The target is a MarR family DNA-binding transcriptional regulator from Nocardioides: MNSGNPAPDGLPEDSAVHEGAAGARVDDLDQRLAAAVERMGHVTRTMLLRQAYAEGVSPLQHQLLLRVRALDGRARGSDLATELDVSQATASEALSALRRKELVEKVQDPADRRNVVYSLTASGEELSERLTQWDGPLTARLGEVPEADKATTLRVLLGLVADLHGEGVVSVARTCLTCVFFADGSAGTGLPYRCDLLQVDFDDAHLRVDCAEHQPRSAAS

The starting binder is a nanobody: QVQLVESGGGLVQTGGSLRLSCAASGRTGSFNAMGWFRQAPGKEREFVSSIYLSDGVTFYANSVKGRFTISRDNAKNTVYLQMNSLKAEDTAVYYCAASRPSGKAKNALQRFGYWGQGTQVTVSS

Predicted complex (target, then binder):
């Protein structure tokens, strides 16, 4: 911070021969927190990659299976490519590989016959169910963490996602914190949050990461 | 075709417990939430509890929080409502409901588009 700590009486020249350890990020709590978040991203990616290889699919195929499962028969190839941040050609190649493995099938979208949608086969459903367990080592360790620590961590992380979304750094944030139905500061009820869609009060531990009922609070016209 | 079938209602004394079940069948794969509403005679149907199927997060109306617990059976399309410490004001027809993503709902009743036939819960003193 500009700590605003003015030199009270003309500052003598400090021995400022500062040699940079080349990364100034390690000497600041904010920088250490950012580094820890980056490290956790690596950990989760490693767990996902390891399970993908154990099940005989590529990392992209793993992600595609989970997204096709989540979209439940409404998965368009172009939407999958956009969501996974790959080219349409790359997504098409991976989806073709999954079709050759008989894990997905391709049908015309009944709402728009120019589009193809993907759904899971019976084998694809079974495999994708196992793939949803990719974070097992992490959730096992989280099971040993005190509830209050987890609730605070969830609130802080979702708050950062919401702020970065408001700044345009990320394009999607379907957490309670960005939802039109969310109210903060419900004084006098003992719980800090309210969802006006359901008319319920709740706390940090019940914040949703990705809510299907989410409606964004504002859109610039 | 989607069908929701409730069971487990009945007559119970104040302070007692009941467990309601709701089995969903048909094209249920697009549901993102299941829950319970109730309607007492002469009153509007009100939200009781819900559970989101993707992440398991639960919500409760303030009047039942701490007394009722919603849960789901991962092996079946079934949700349960465990109702403890029942009071006379809990007397109502309890409806199972389910929803799919729409992003257009303005309240809980619009949010839940699929409904069961209801099961009577009567709490006597």
């Amino acid at each position: 911070m500009n700590s605003g700590n003015p030199a009270p009486d003309g500052l003598p020249e400090d021995s400022a021969v500062h040699e940079g350890a080349a990364g100034a990020r390690v000497d600041d709590l904010d920088q250490r927190l950012a580094a820890a978040v980056e490290r956790m991203g690596h950990v989760t990616r490693t767990m996902l990659l390891r399970q993908a290889y154990a099940e005989g699919v590529s990392p992209l195929q793993h992600q595609l299976l989970l997204r096709v499962r989540a979209l439940d028969g409404r998965a368009r190839g172009s939407d999958l490519a956009t969501e996974l941040d790959v080219s349409q050609a790359t997504a098409s190649e991976a989806l073709s590989a999954l079709r050759r493995k008989e894990l997905v099938e391709k049908v015309q979208d009944p709402a728009d016959r120019r589009n193809v949608v993907y759904s899971l086969t019976a084998s694809g459903e079974e495999l994708s169910e196992r793939l949803t367990q990719w974070d097992g080592p992490l959730t096992a360790r989280l099971g040993e963490v005190p509830e209050a620590d987890k609730a605070t961590t969830l609130r802080v992380l979702l708050g950062l996602v919401a702020d970065l979304h408001g700044e345009g750094v990320v394009s999607v944030a379907r957490t309670c914190l960005t939802c039109v139905f969310f109210a903060d500061g419900s004084a006098g009820t003992g719980l800090p949050y309210r969802c006006d869609l359901l008319q319920v009060d709740f706390d940090d531990a019940h914040l949703r990461v990705d809510c299907a009922e989410h409606q964004p609070r504002s859109a610039a016209s | 075709q989607v069908q929701l079938v409730e069971s487990g209602g009945g007559l119970v004394q104040t302070g007692g417990s009941l467990r309601l079940s709701c089995a969903a069948s048909g094209r249920t794969g697009s549901f993102n939430a299941m829950g319970w509403f109730r309607q007492a005679p002469g009153k509007e149907r009100e939200f009781v509890s819900s559970i989101y199927l993707s992440d398991g997060v639960t919500f409760y109306a303030n009047s039942v929080k701490g007394r009722f617990t919603i849960s789901r059976d991962n092996a079946k399309n079934t949700v349960y409502l465990q109702m403890n410490s029942l009071k006379a004001e809990d007397t109502a027809v309890y409806y199972c409901a389910a929803s799919r993503p729409s992003g257009k709902a303005k309240n809980a009743l619009q949010r839940f588009g699929y409904w069961g036939q209801g099961t009577q819960v009567t709490v006597s003193s």

Residues are numbered sequentially along each chain, not by an antibody scheme. Every structure and every effect on binding described here is computed, not measured.

The site lies mostly near the target's C-terminal end. Target Leu198, Val200 and Phe202 form a hydrophobic patch, covered by the nanobody's framework Phe47 and CDR2 Phe59. Beside it, target Arg208 makes a salt bridge with binder Asp55, and target Glu213 makes one with binder Arg111. The CDR3 backbone hydrogen-bonds to target Leu197 and Gln215, while CDR1 reaches a separate target loop at Asp72. Each variant is made from, and compared with, the best design so far, called the parent sequence.

P101I, in CDR3, ranks about level with the parent sequence. The proline rests against target Ala212, whereas the isoleucine only grazes target Asp72 and Arg74, and binder Asn32 also loses its contact with Ala212. Packing at this alanine therefore seems to matter little. The swap is not kept.

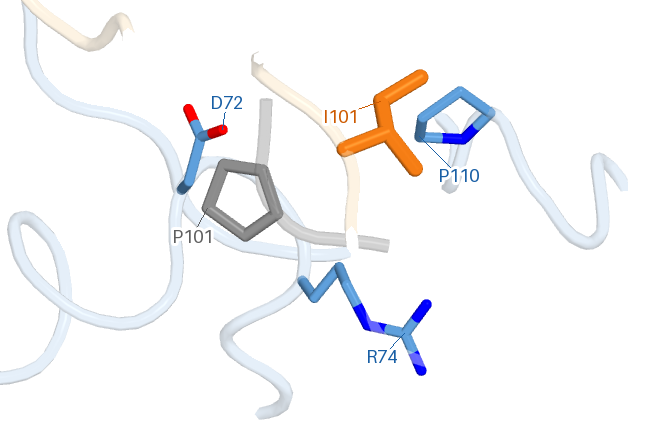
P101I near target Asp72, Arg74 and Pro110, with the old side chain in gray, the new one in orange and target residues in blue. Dashes in these pictures mark polar contacts in a single prediction; the text counts only contacts that most of the models share.

D55W, in CDR2, ranks far lower. Aspartate offers a compact negative charge to target Arg208, and with tryptophan in its place the nanobody cannot be placed reliably on the target. The swap removes the charge and adds a large ring at once, so either could be responsible. Asp55 stays.

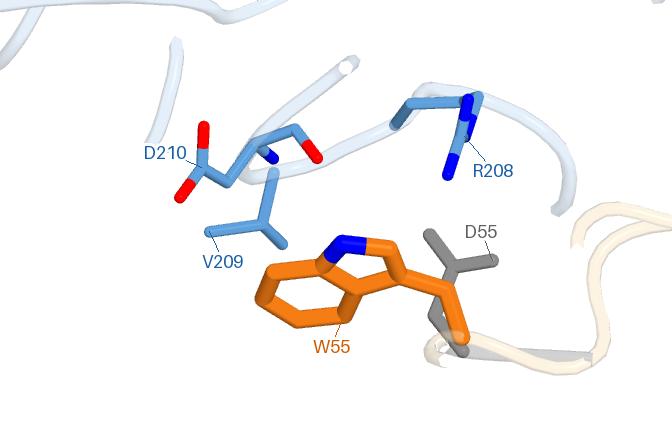
D55W laid onto the parent's pose, beside target Arg208, Val209 and Asp210.

G29F+F31L, both in CDR1, ranks higher and becomes the parent sequence. Gly29 hardly reaches target Asp72, but the new phenylalanine lies against Glu125 in a target helix. Position 31 has no consistent target contact as either phenylalanine or leucine, and binder Asn32 stops packing against target Ala212. A ring can cover the carbon stem of a glutamate, so Phe29 is a tempting explanation. The swaps come together, however, and Leu31 could also contribute by shaping the loop.

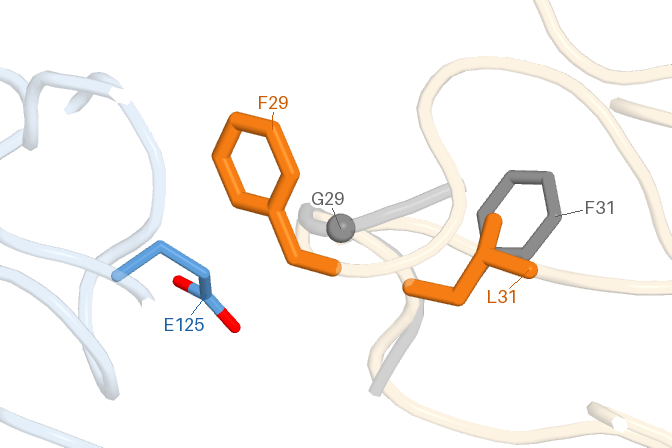
G29F+F31L, shown with target Glu125.

With S99I, in CDR3, the design ranks much lower. The serine makes only glancing contact with target Glu213, yet the isoleucine variant yields no dependable model of the complex. The contacts do not explain this, although a bulky, branched side chain might disturb the base of the loop. Ser99 is retained.

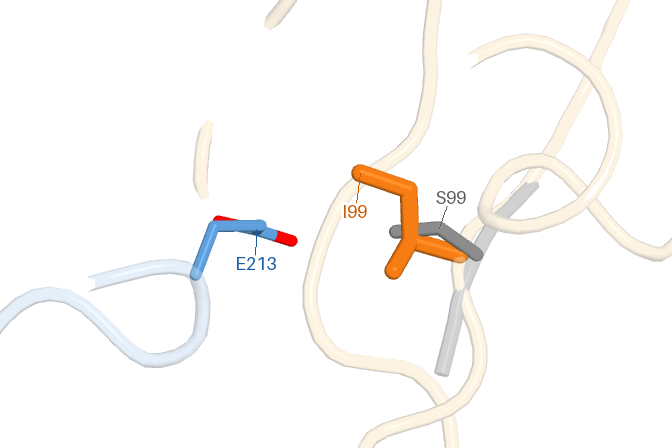
S99I laid onto the parent's pose, near target Glu213.

Y52F+G103S ranks lower and is set aside. In the parent sequence, CDR2 Tyr52 lies against target Arg208 and Glu213 and hydrogen-bonds to the glutamate. Phenylalanine, which lacks the hydroxyl, sits against target Leu198 and Arg208 and no longer engages Glu213. In CDR3, position 103 keeps its backbone hydrogen bond to target Gln215 as either residue. The missing hydroxyl is the likelier cause, but this variant alone cannot separate the swaps.

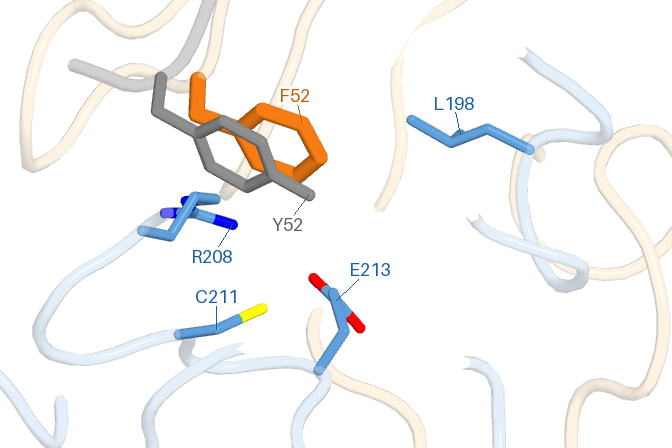
Y52F among target Leu198, Arg208, Cys211 and Glu213.

The CDR3 swap K104I ranks far below the parent sequence. Lys104 merely brushes target Gln215, but with isoleucine the binding arrangement becomes uncertain. So light a contact does not account for so large a drop. Perhaps the loop needs a flexible or polar residue between binder positions 103 and 105, whose backbones both bond to Gln215. The lysine is kept.

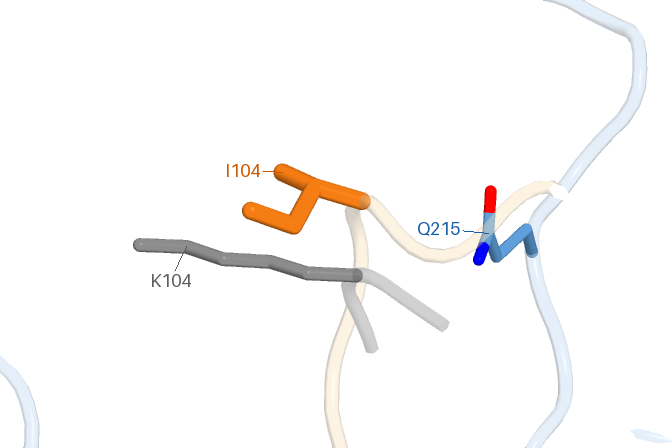
K104I next to target Gln215.

D55N ranks far lower, so Asp55 again stays. Asparagine is nearly the size and shape of aspartate and can still form hydrogen bonds, but it is neutral and cannot make the salt bridge to target Arg208. As with tryptophan, no trustworthy pose emerges. Bulk cannot explain both results, which points to the negative charge as what this position needs.

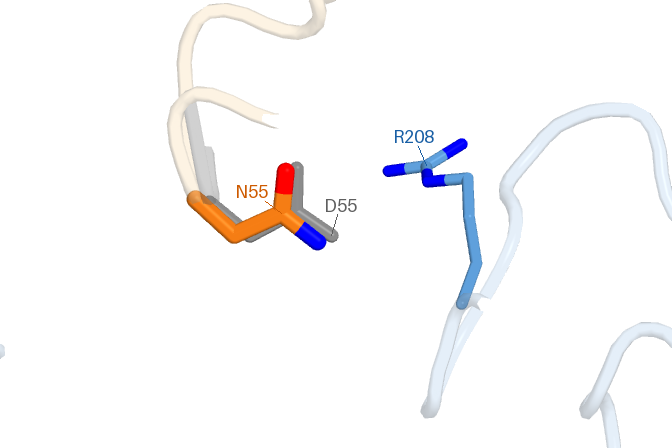
D55N laid onto the parent's pose, with target Arg208.

N107Q leaves the ranking essentially unchanged. Both amides only skim target Leu197, so lengthening this CDR3 side chain does little locally. Elsewhere, binder Arg27 gains a salt bridge to target Asp72 and binder Phe29 meets target Leu120. Extra contacts in a model evidently need not raise its rank, and the parent sequence keeps Asn107.

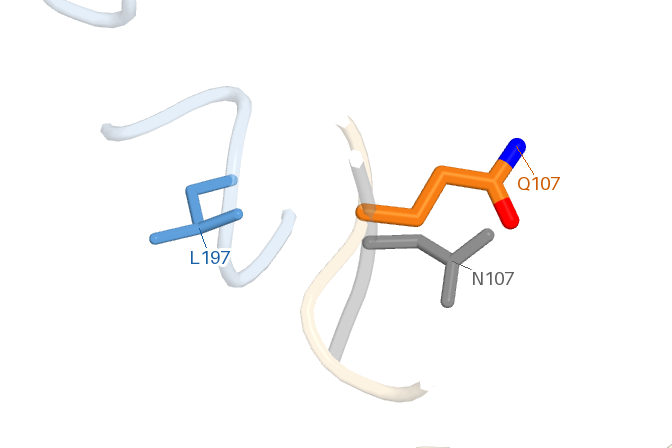
N107Q beside target Leu197.

G103S on its own ranks higher and is carried forward. The backbone hydrogen bond to target Gln215 is present before and after. The gains appear elsewhere: binder Arg27 forms a salt bridge with target Asp72, and the backbone of binder Pro101 hydrogen-bonds to target Arg74. Serine allows fewer backbone conformations than glycine, so it may steady CDR3 in a useful shape. This variant also suggests that Y52F caused the drop in the earlier pair, probably by removing the hydrogen bond to target Glu213.

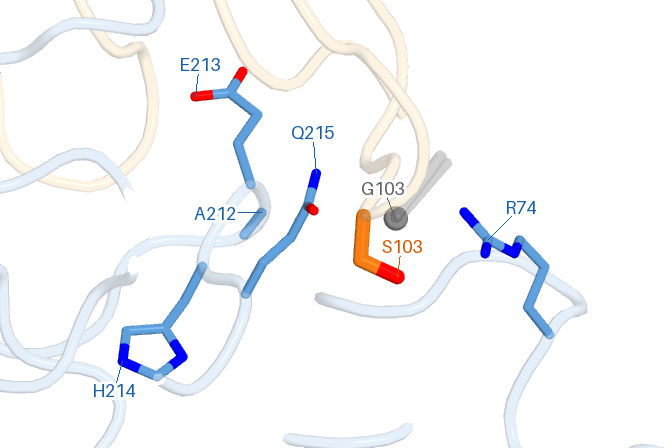
G103S with target Arg74, Ala212, Glu213, His214 and Gln215.

At the same position, S103P ranks lower than the new parent sequence. Serine's backbone hydrogen bond to target Gln215 gives way to a faint touch. Proline has no backbone NH to donate and tightly restricts the chain's angles, and either property could cost that bond. Taken together, glycine, serine and proline suggest that stiffening helps here only while the bond survives. Ser103 remains.

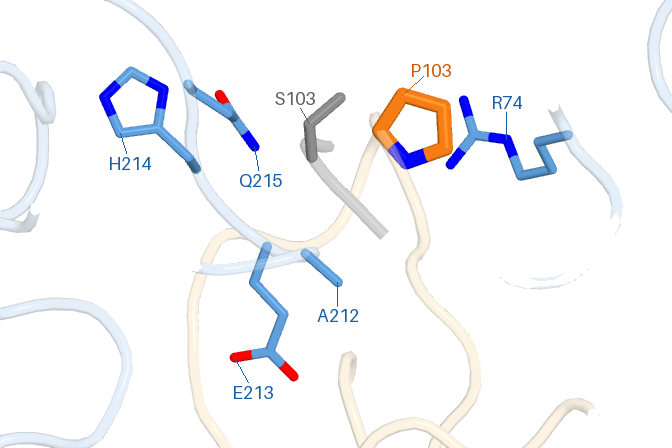
S103P with target Arg74, Ala212, Glu213, His214 and Gln215.

The variant S50Y, in CDR2, ranks lower and is dropped. Serine scarcely reaches target Leu198, while tyrosine packs against it. Binder Phe59 also gains contact with target His206, but the backbone bond from binder Pro101 to target Arg74 disappears. Covering a leucine with a ring looks attractive, and the contacts give no clear reason for the result. One possibility is that making room for the tyrosine shifts the fit of neighboring loops.

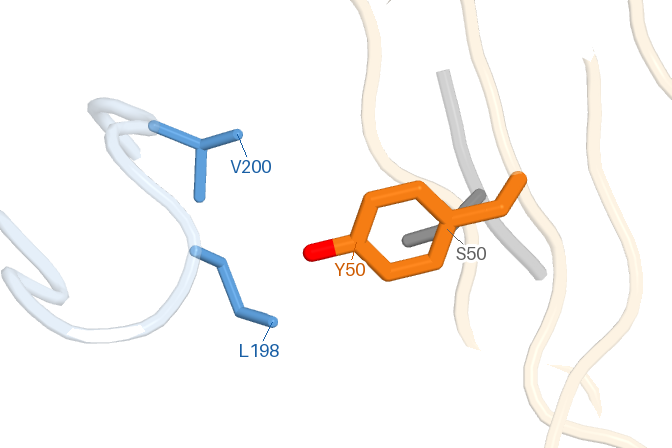
S50Y facing target Leu198 and Val200.

F59W sends the design far lower in rank. Phe59 sits among target Leu198, Val200, Phe202 and Arg208, and the tryptophan variant has no convincing docked arrangement. Both side chains are aromatic, so the likely problem is fit: a space that suits a phenyl ring may not accept the wider indole. Phe59 is retained.

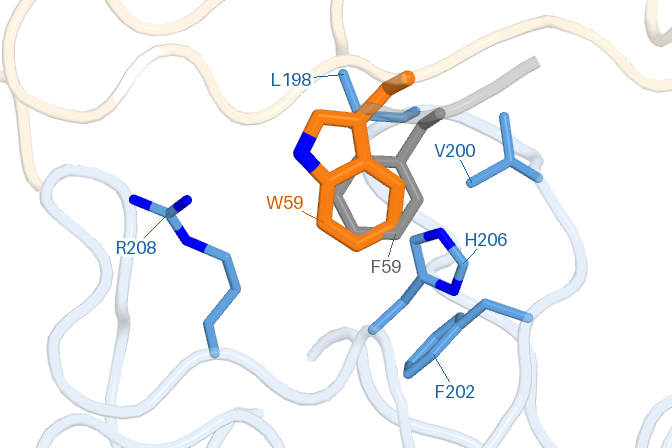
F59W amid target Leu198, Val200, Phe202, His206 and Arg208.

In CDR1, S30H ranks much lower and is not kept. Serine nestles against target Asp72, whereas histidine makes only marginal contact, and the salt bridge from binder Arg27 to that aspartate is lost too. The larger ring probably keeps CDR1 from settling close to this target loop.

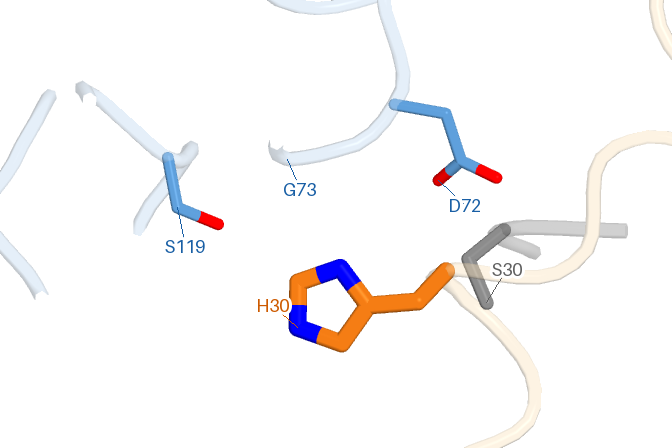
S30H near target Asp72, Gly73 and Ser119.

R111M, in CDR3, ranks higher and is adopted. Arginine lies along target Leu197, Leu198 and Glu213 and forms a salt bridge with the glutamate, while methionine keeps only the packing against Glu213. Binder Tyr52 also stops packing against Glu213, though its hydrogen bond persists, and binder Pro101 loses its backbone bond to target Arg74. These losses do not explain a gain. Burying a charge means stripping away its water, so a neutral, flexible side chain may be less costly next to the target's leucines.

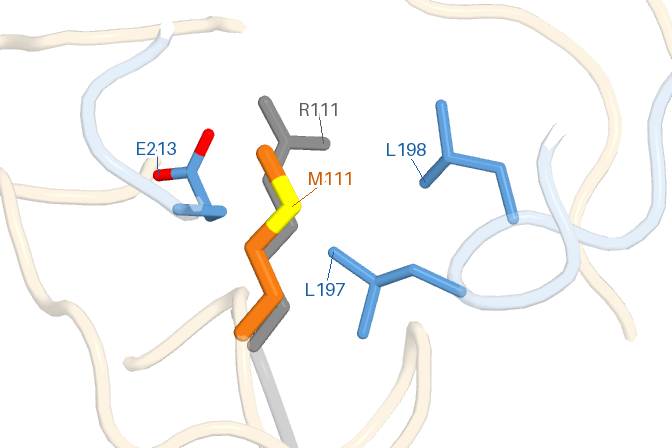
R111M with target Leu197, Leu198 and Glu213.

The best design overall carries G29F+F31L+G103S+R111M. It ranks far higher than the starting nanobody, and its interface is predicted with confidence.

Its sequence is: QVQLVESGGGLVQTGGSLRLSCAASGRTFSLNAMGWFRQAPGKEREFVSSIYLSDGVTFYANSVKGRFTISRDNAKNTVYLQMNSLKAEDTAVYYCAASRPSSKAKNALQMFGYWGQGTQVTVSS

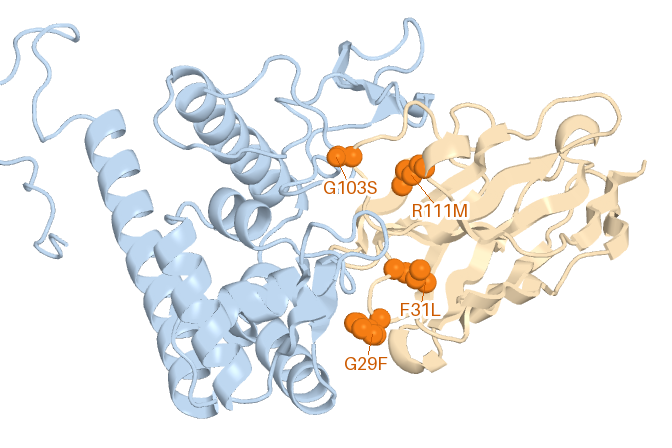
The whole final complex, with the target in pale blue, the binder in pale orange and the side chains of G29F+F31L+G103S+R111M as orange spheres.

For this target, the predictions favor a binder with a closely fitted CDR2. Binder position 55 needs a negative charge opposite target Arg208. Position 59 suits phenylalanine, which shares the hydrophobic patch around target Leu198 and Val200 with binder Phe47. Position 52 appears to want tyrosine, with its ring on target Arg208 and its hydroxyl available to target Glu213.

Around that core, the favored CDR3 keeps its backbone hydrogen bonds to target Leu197 and Gln215, with serine at 103 and neutral methionine preferred to arginine at 111. The favored CDR1 meets target Asp72 with Arg27 and a small Ser30, and carries Phe29 and Leu31 as a pair, the ring resting on target Glu125.

The predictions argue against neutralizing binder position 55, putting larger rings at 30, 50 or 59, or placing proline at 103. They also disfavor isoleucine at 99 and 104, where the original residues hardly meet the target yet seem to matter greatly.